# A nanobody against a Massilia ADP-ribosyl-(dinitrogen reductase) hydrolase

This site on the Massilia ADP-ribosyl-(dinitrogen reductase) hydrolase poses a mixed chemical problem. Hydrophobic side chains from a helix and neighboring strands lie among acidic residues and exposed backbone, so a binder must cover nonpolar surface without leaving polar groups unpartnered. All structures and effects described here are computed rather than measured.

Target sequence, possibly a single domain: MITAAEIEQCFMNREGGLCVDTRAHHLTDPLTNWFVAKTDQNRVLKIMFVPVKDGVELKSAYEATVEICRIYNKYAKP

Starting nanobody: DVQLVESGGGLVNPGGSLRLSCAASGRTSDFNIMGWFRQAPGKEREFVVAIFKGGNTLDAVSLEGRFTISRDNAKNTVYLQINSLRPEDTAVYYCASQPRPGAGGIFHKSKAAYWGQGTLVTVSS

Structure prediction before any mutation:
């Protein structure tokens, strides 16, 4: 279970850039943004959100797999 | 309670720049997330940009990098640098604060706890 505090920590602790999910079978309107970051207790999460007219909405949060971390580190340079 | 006071609005030519300020006073825990919305004439208030206390930012996608938010935690003040101004940027700019991300929004019009009175930016056409 991922808490609101852990999600906040990931936004505060983000060191890399933001990715935009533009793959054809995942296209959304608005487009989904995502990043990988650690909580204060070193839990590694993938955070997905959408910027909308009214603000920024959380879409999902998952523990990041090794593969997701590899993809993030390759494509989401600061 | 938290008070937010914007300043820096004015009349500017297209292509120009402005720096808006939002000074916050009150409990610091109530402005862990701060940011800007804007409302153009005849339109709904819309999200522009947010900054967390740690310095990370979130932008509306349509801003094309023309808006830069920064934060001075010692002064409890956020700044919005607006470059390459266009007539469509004409709006009242509102500062807002949110204590923490909620289930319904990381930084969201419906979740903001405090709002400033707004500062008008006019870009001549």
């Amino acid at each position: 279970m991922i808490t609101a505090a852990e999600i906040e920590q990931c936004f505060m602790n983000r060191e890399g850039g933001l990715c935009v999910d533009t793959r054809a079978h995942h296209l959304t309107d608005p487009l989904t943004n995502w990043f990988v970051a650690k909580t204060d207790q070193n839990r590694v999460l993938k955070i997905m959100f959408v910027p909308v007219k009214d603000g920024v909405e959380l879409k999902s949060a998952y523990e990041a797999t090794v593969e997701i971390c590899r993809i993030y580190n390759k494509y989401a340079k600061p | 309670d938290v008070q937010l006071v914007e300043s820096g609005g004015g009349l500017v030519n297209p292509g120009g720049s402005l720096r808006l300020s939002c000074a916050a006073s009150g409990r610091t825990s109530d402005f862990n997330i701060m940011g800007w919305f804007r409302q153009a004439p005849g339109k709904e208030r819309e999200f522009v940009v947010a900054i967390f206390k740690g310095g990370n930012t979130l932008d509306a996608v349509s801003l094309e990098g023309r808006f830069t938010i920064s934060r001075d935690n010692a002064k409890n003040t956020v700044y919005l640098q607006i470059n390459s101004l266009r007539p469509e940027d004409t709006a009242v700019y509102y500062c807002a604060s949110q204590p923490r991300p909620g289930a319904g929004g990381i930084f969201h019009k419906s979740k903001a706890a405090y709002w400033g009175q707004g500062t008008l930016v006019t870009v001549s056409s």

Numbering is sequential along each chain, with no antibody scheme applied. Substitutions are always in the binder, and each candidate is compared with the reference, the best design so far.

## CDR3 along the target's strand and helix

Upon H108->F and K109->E, the complex is predicted to form far less readily, and no reliable pose emerges. In the reference, H108 hydrogen-bonds to target E57 and K109 forms a salt bridge with target D54. Phenylalanine cannot make that hydrogen bond, and glutamate would face a like charge, so either could be responsible.

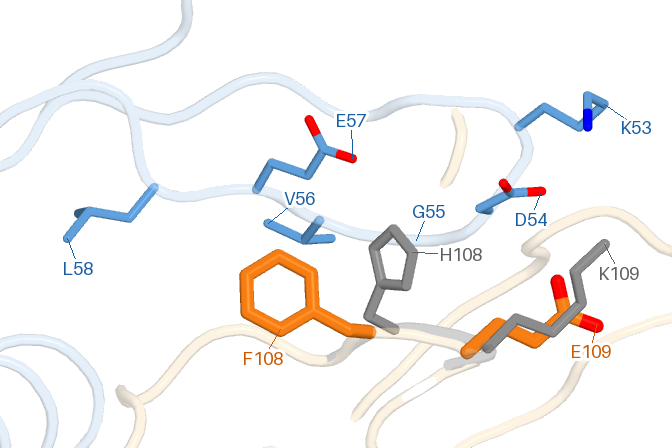
H108->F and K109->E on the reference pose near target D54 and E57, with old side chains gray, new ones orange and target residues blue. Here and below, any dashes link polar atoms that lie close in one sampled model; the text goes by what most predictions agree on, which may be fewer bonds.

Combining N32->E, R100->L, P101->R and F107->M likely disfavors complex formation strongly. N32 and R100 only graze target E8, P101 rests against it, and F107 pairs its backbone with target V56. The candidate has no dependable pose, so the damage cannot be traced.

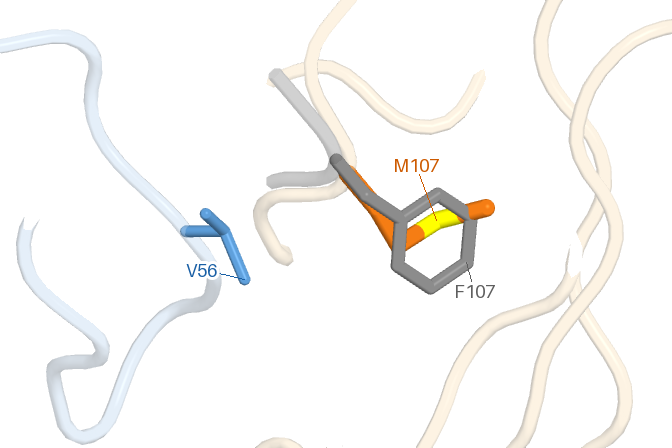
F107->M on the reference pose beside target V56.

## CDR2 and CDR3 around target M12

When you put K53->R into the binder, predicted affinity holds. Arginine keeps the charge and packs against target M12, which lysine only brushes, and a backbone hydrogen bond appears between binder G104 and target L58. These added contacts bring no clear gain, and the reference stays.

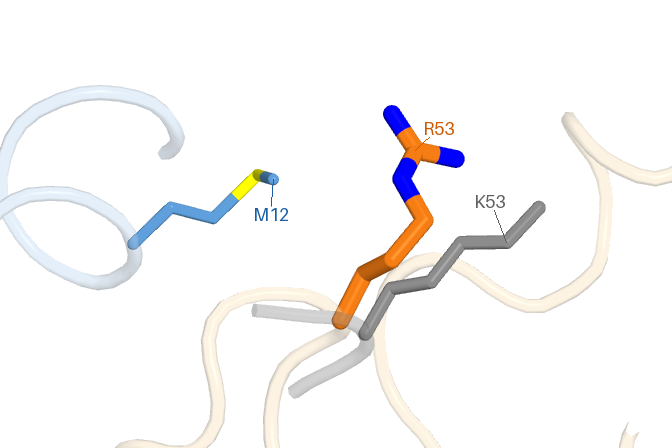
K53->R beside target M12.

The predicted verdict on G54->V with I106->M is essentially unchanged binding. The pose shifts, and V54 reaches target R14 and E15. M106 lies against target E57 and L58, giving up isoleucine's contacts with target F11 and V56. Binder N56 loses its hydrogen bonds to the backbone of target F11 and M12, while binder N32 picks up the F11 backbone. Gains and losses appear to cancel, and neither substitution is kept.

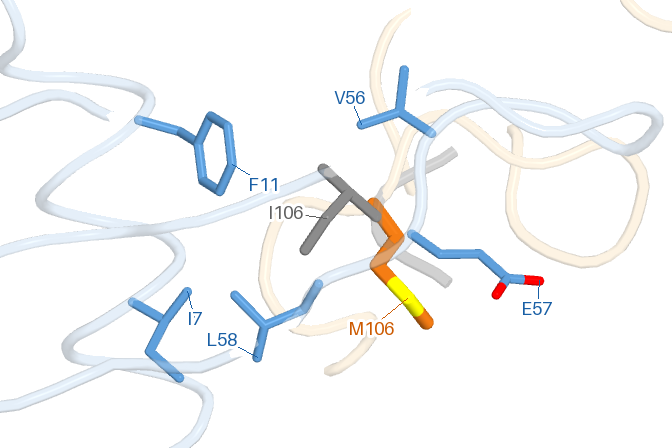
I106->M among target F11, V56, E57 and L58.

D59->S and R100->Y likely make a far poorer binder than the reference. Position 59 still only skims target P51, while Y100 packs against target E8 and M12. Binder F52 loses M12, and binder N56 loses its bonds to the backbone of target F11 and M12. The ring may crowd CDR2 off the helix, although its effect is not isolated.

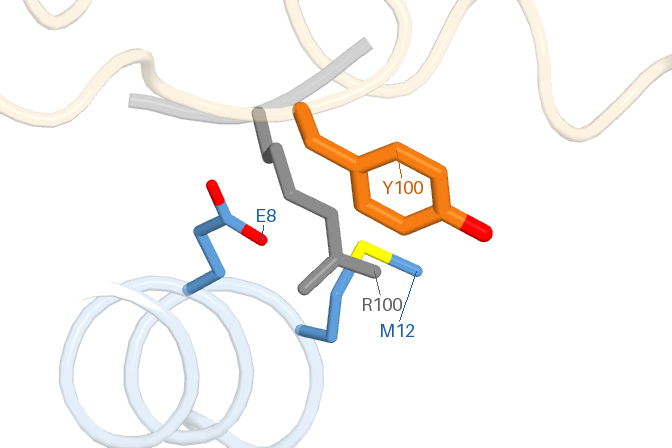
R100->Y near target E8 and M12, with the old binder laid onto the new pose.

## The middle of CDR3 and the CDR2 face

Upon G105->L, the complex is predicted to form more readily. Glycine hardly meets target V56 and E57, whereas leucine packs against E57, plausibly along the nonpolar stem of the glutamate. The backbone bond from binder G104 to target L58 also appears, but it accompanied K53->R without benefit, so the packing is the likelier explanation. This candidate becomes the reference.

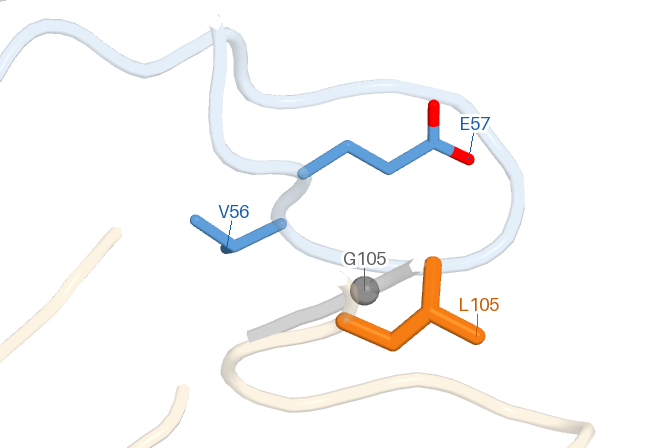
G105->L beside target V56 and E57.

Together, F52->L, L58->R, D59->M and G104->Y likely disfavor complex formation severely, leaving no trustworthy pose. In the reference, binder F52 covers target F11 and M12, and binder L58 covers target F11, F49 and V56. Arginine would bring charge into this hydrophobic patch, and tyrosine would add bulk where G104 pairs with the target backbone. Either is a plausible liability.

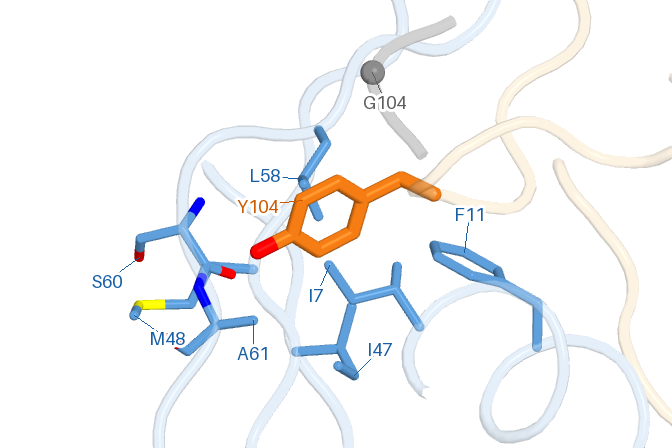
G104->Y on the reference pose near target I7, F11 and L58.

When you put F52->Q, R100->S, G102->P and F107->L into the binder, predicted affinity falls sharply. No pose is well defined. Glutamine replaces the ring over target F11 and M12 with a polar group, and serine removes the salt bridge that R100 now makes with target E8. Both changes look costly, but neither is tested alone.

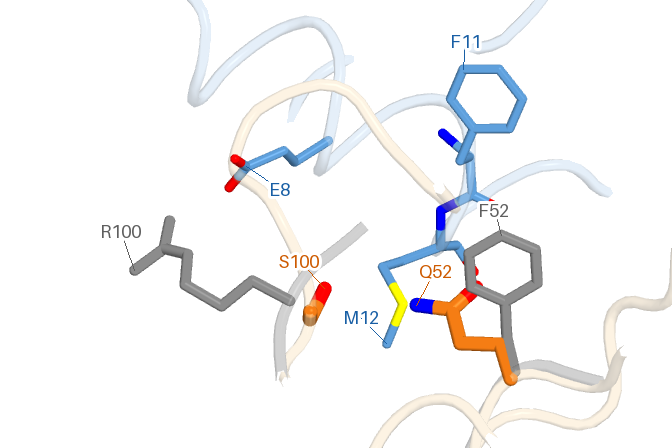
F52->Q and R100->S on the reference pose near target E8, F11 and M12.

The predicted verdict on D59->M with F107->S is greatly reduced binding, with no settled pose. The contacts do not explain this: D59 scarcely reaches target P51, and F107 bonds to target V56 through backbone atoms that serine also has. One of the original side chains may support the binder's own shape.

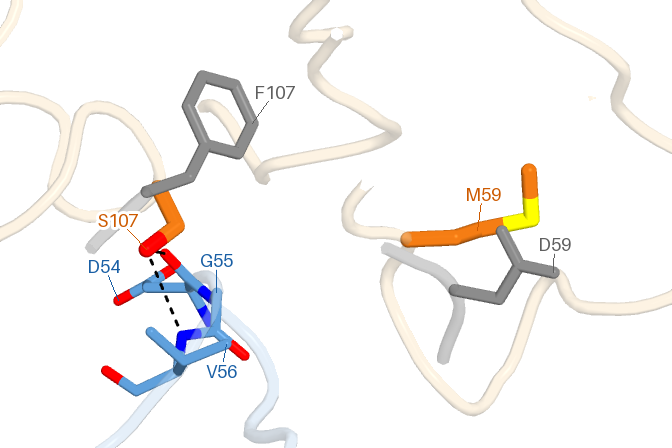
F107->S and D59->M, with target D54, G55 and V56.

## CDR3 from target E8 to the strand edge

P101->I and G102->P likely give a better binder than the reference. I101 packs against target E8 as proline did, and P102 loses glycine's faint touch there. Since no new contact accounts for the gain, moving the proline may instead hold the loop in a more suitable shape. Both substitutions are carried forward.

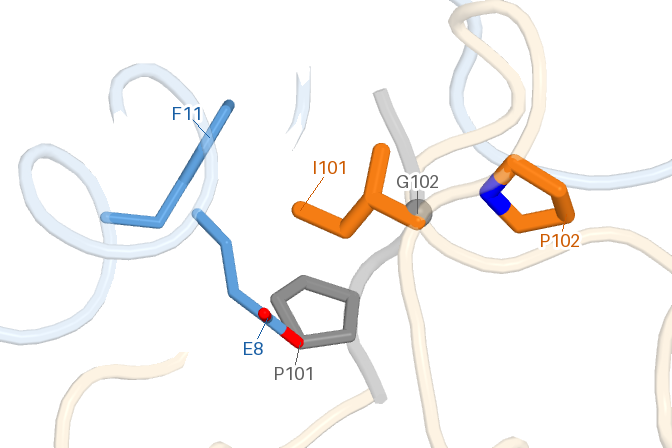
P101->I and G102->P near target E8 and F11.

Upon G54->P, L105->Y, F107->N and H108->R, the complex is predicted to form much less readily. The substitutions replace L105 and H108, which both lie against target E57, alter the strand-pairing residue F107 and constrain the CDR2 backbone. Without a credible pose, their effects cannot be separated.

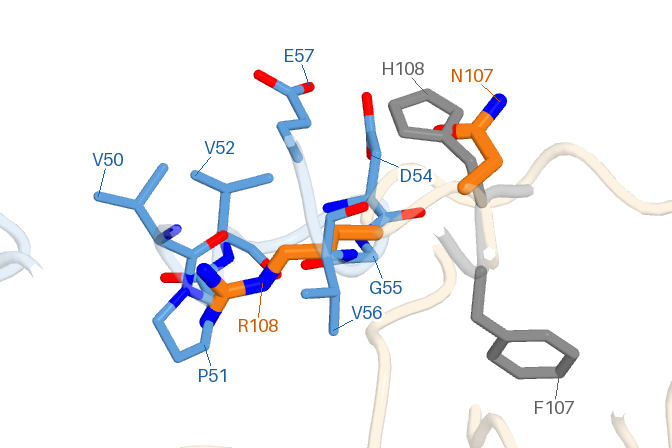
H108->R and F107->N on the reference pose near target D54, V56 and E57.

The set F52->I, G54->A, I101->V and I106->P likely disfavors complex formation heavily, and no firm pose results. I106 packs against target F11, V56 and L58 and pairs its backbone with V56. Proline lacks an amide hydrogen and fits strands poorly, making it a suspect alongside the loss of the F52 ring.

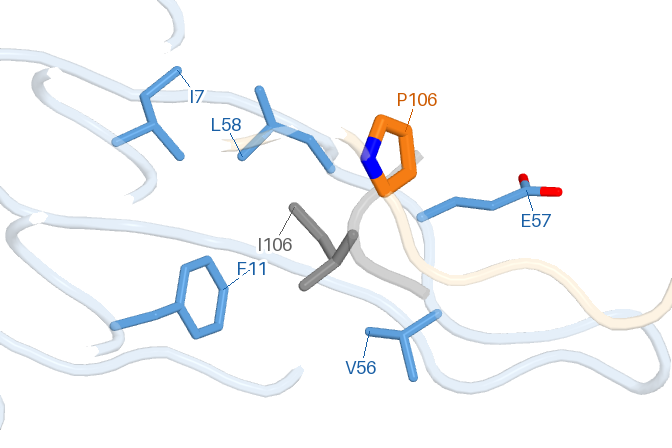
I106->P on the reference pose among target F11, V56 and L58.

When you put P99->V into the binder, predicted affinity stays about level. Proline has no lasting target contact and valine only grazes target E8, which suggests a peripheral position. The reference is retained.

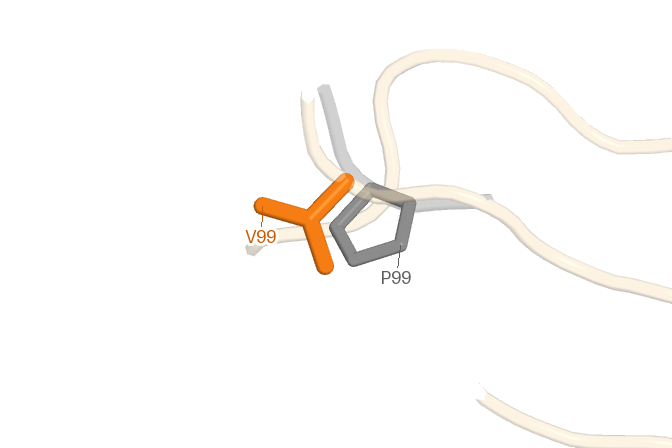
P99->V, with no target residue close enough to be drawn.

The predicted verdict on G104->E with F107->S is much weaker binding, without a reliable pose. These residues make backbone bonds to target L58 and V56, respectively. Glutamate may not fit where glycine does, or the F107 ring may help position this segment.

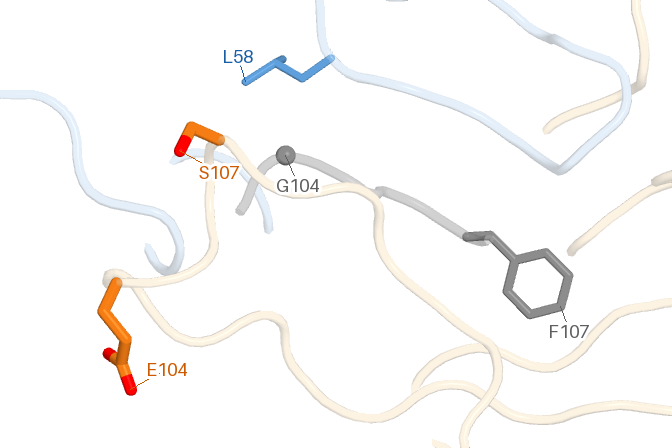
G104->E and F107->S on the reference pose, with target L58.

K53->R, I101->V, I106->V and A112->I likely yield a better binder than the reference. V101 keeps the packing against target E8 and adds a hydrogen bond to it from its backbone. V106 preserves isoleucine's contacts, R53 packs against target M12 as lysine now does, and I112 makes no stable target contact. Binder H108 loses target E57, so that contact appears dispensable. The smaller valines may seat the loop better, though no substitution can be credited individually. The whole set enters the reference.

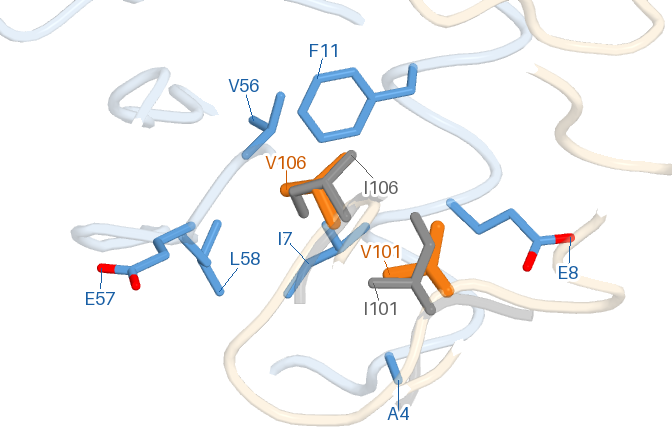
I106->V and I101->V near target E8, F11, V56 and L58.

## CDR2 beside target F11

Upon N56->L, the complex is predicted to form less readily. Asparagine hydrogen-bonds to the backbone of target F11, M12 and R14 at the end of the helix. Leucine packs against target F11, R14 and L18 but cannot supply those bonds, and binder L58 loses its contact with target F11. Nonpolar packing seems a poor exchange here, and N56 stays.

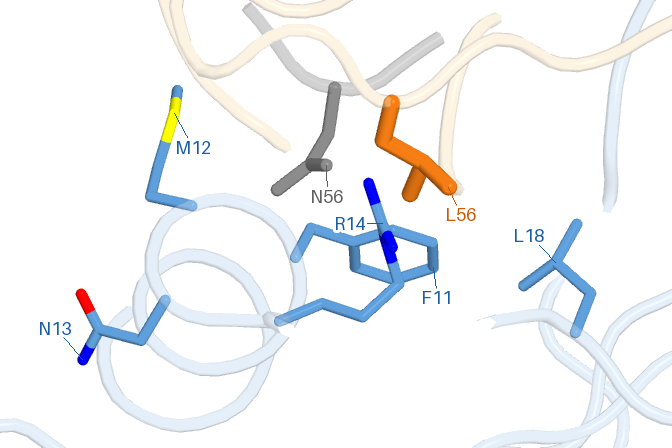
N56->L near target F11, M12, R14 and L18.

Combining G54->K, L58->R, G104->W and F107->M likely disfavors complex formation strongly, with no convincing pose. Arginine again replaces the leucine over target F11, F49 and V56, while tryptophan adds bulk at the strand-pairing glycine. Buried charge and crowding are both possible causes.

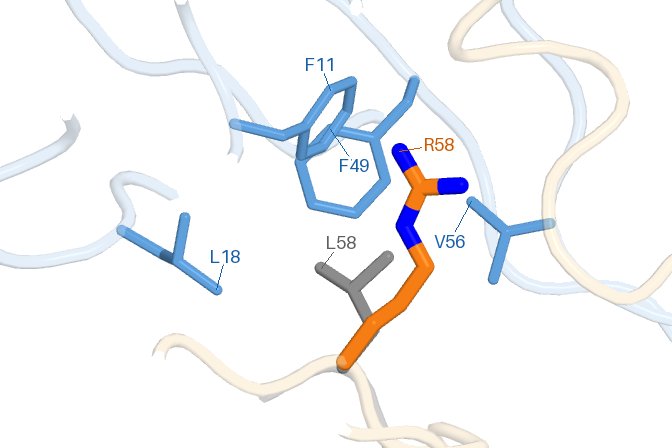
L58->R on the reference pose near target F11, F49 and V56.

## What this target wants

The best design carries K53->R, P101->V, G102->P, G105->L, I106->V and A112->I. It is predicted to bind far better than the start, and its interface is modelled with confidence.

Final sequence: DVQLVESGGGLVNPGGSLRLSCAASGRTSDFNIMGWFRQAPGKEREFVVAIFRGGNTLDAVSLEGRFTISRDNAKNTVYLQINSLRPEDTAVYYCASQPRVPAGLVFHKSKIAYWGQGTLVTVSS

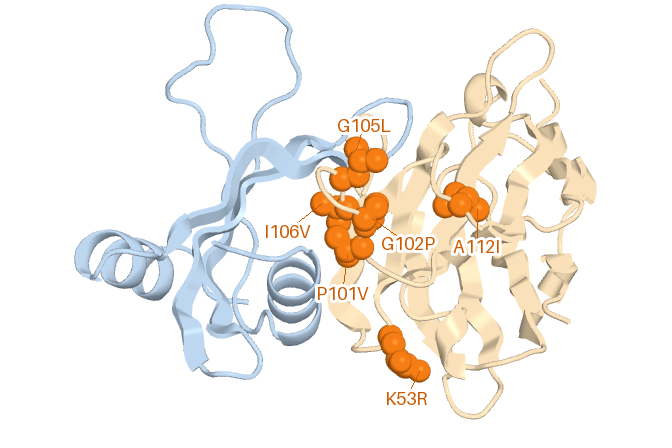
The whole final complex, with the target pale blue, the binder pale orange and side chains that differ from the start as orange spheres.

The predictions favor a hydrophobic center edged by backbone pairing. Binder F52, L58 and valine or isoleucine at 106 cover the patch around target F11, with framework F47 against target G55 and V56. The backbones of binder residues 104, 106, 107 and 109 pair with target L58, V56 and D54, and leucine at 105 adds packing against target E57.

At the rim, they favor the polar amide of binder N56 at the helix end, with positively charged R100 and K109 facing target E8 and D54. A branched aliphatic residue at 101 followed by proline suits the loop over target E8.

The clearest substitution to avoid is leucine at 56. The predictions also argue against charge at binder positions 58 and 104, bulk at 104, proline at 106, an acid at 109, and replacing F52, D59, R100 or F107. These warnings are less certain, because each comes from substitutions made in combination.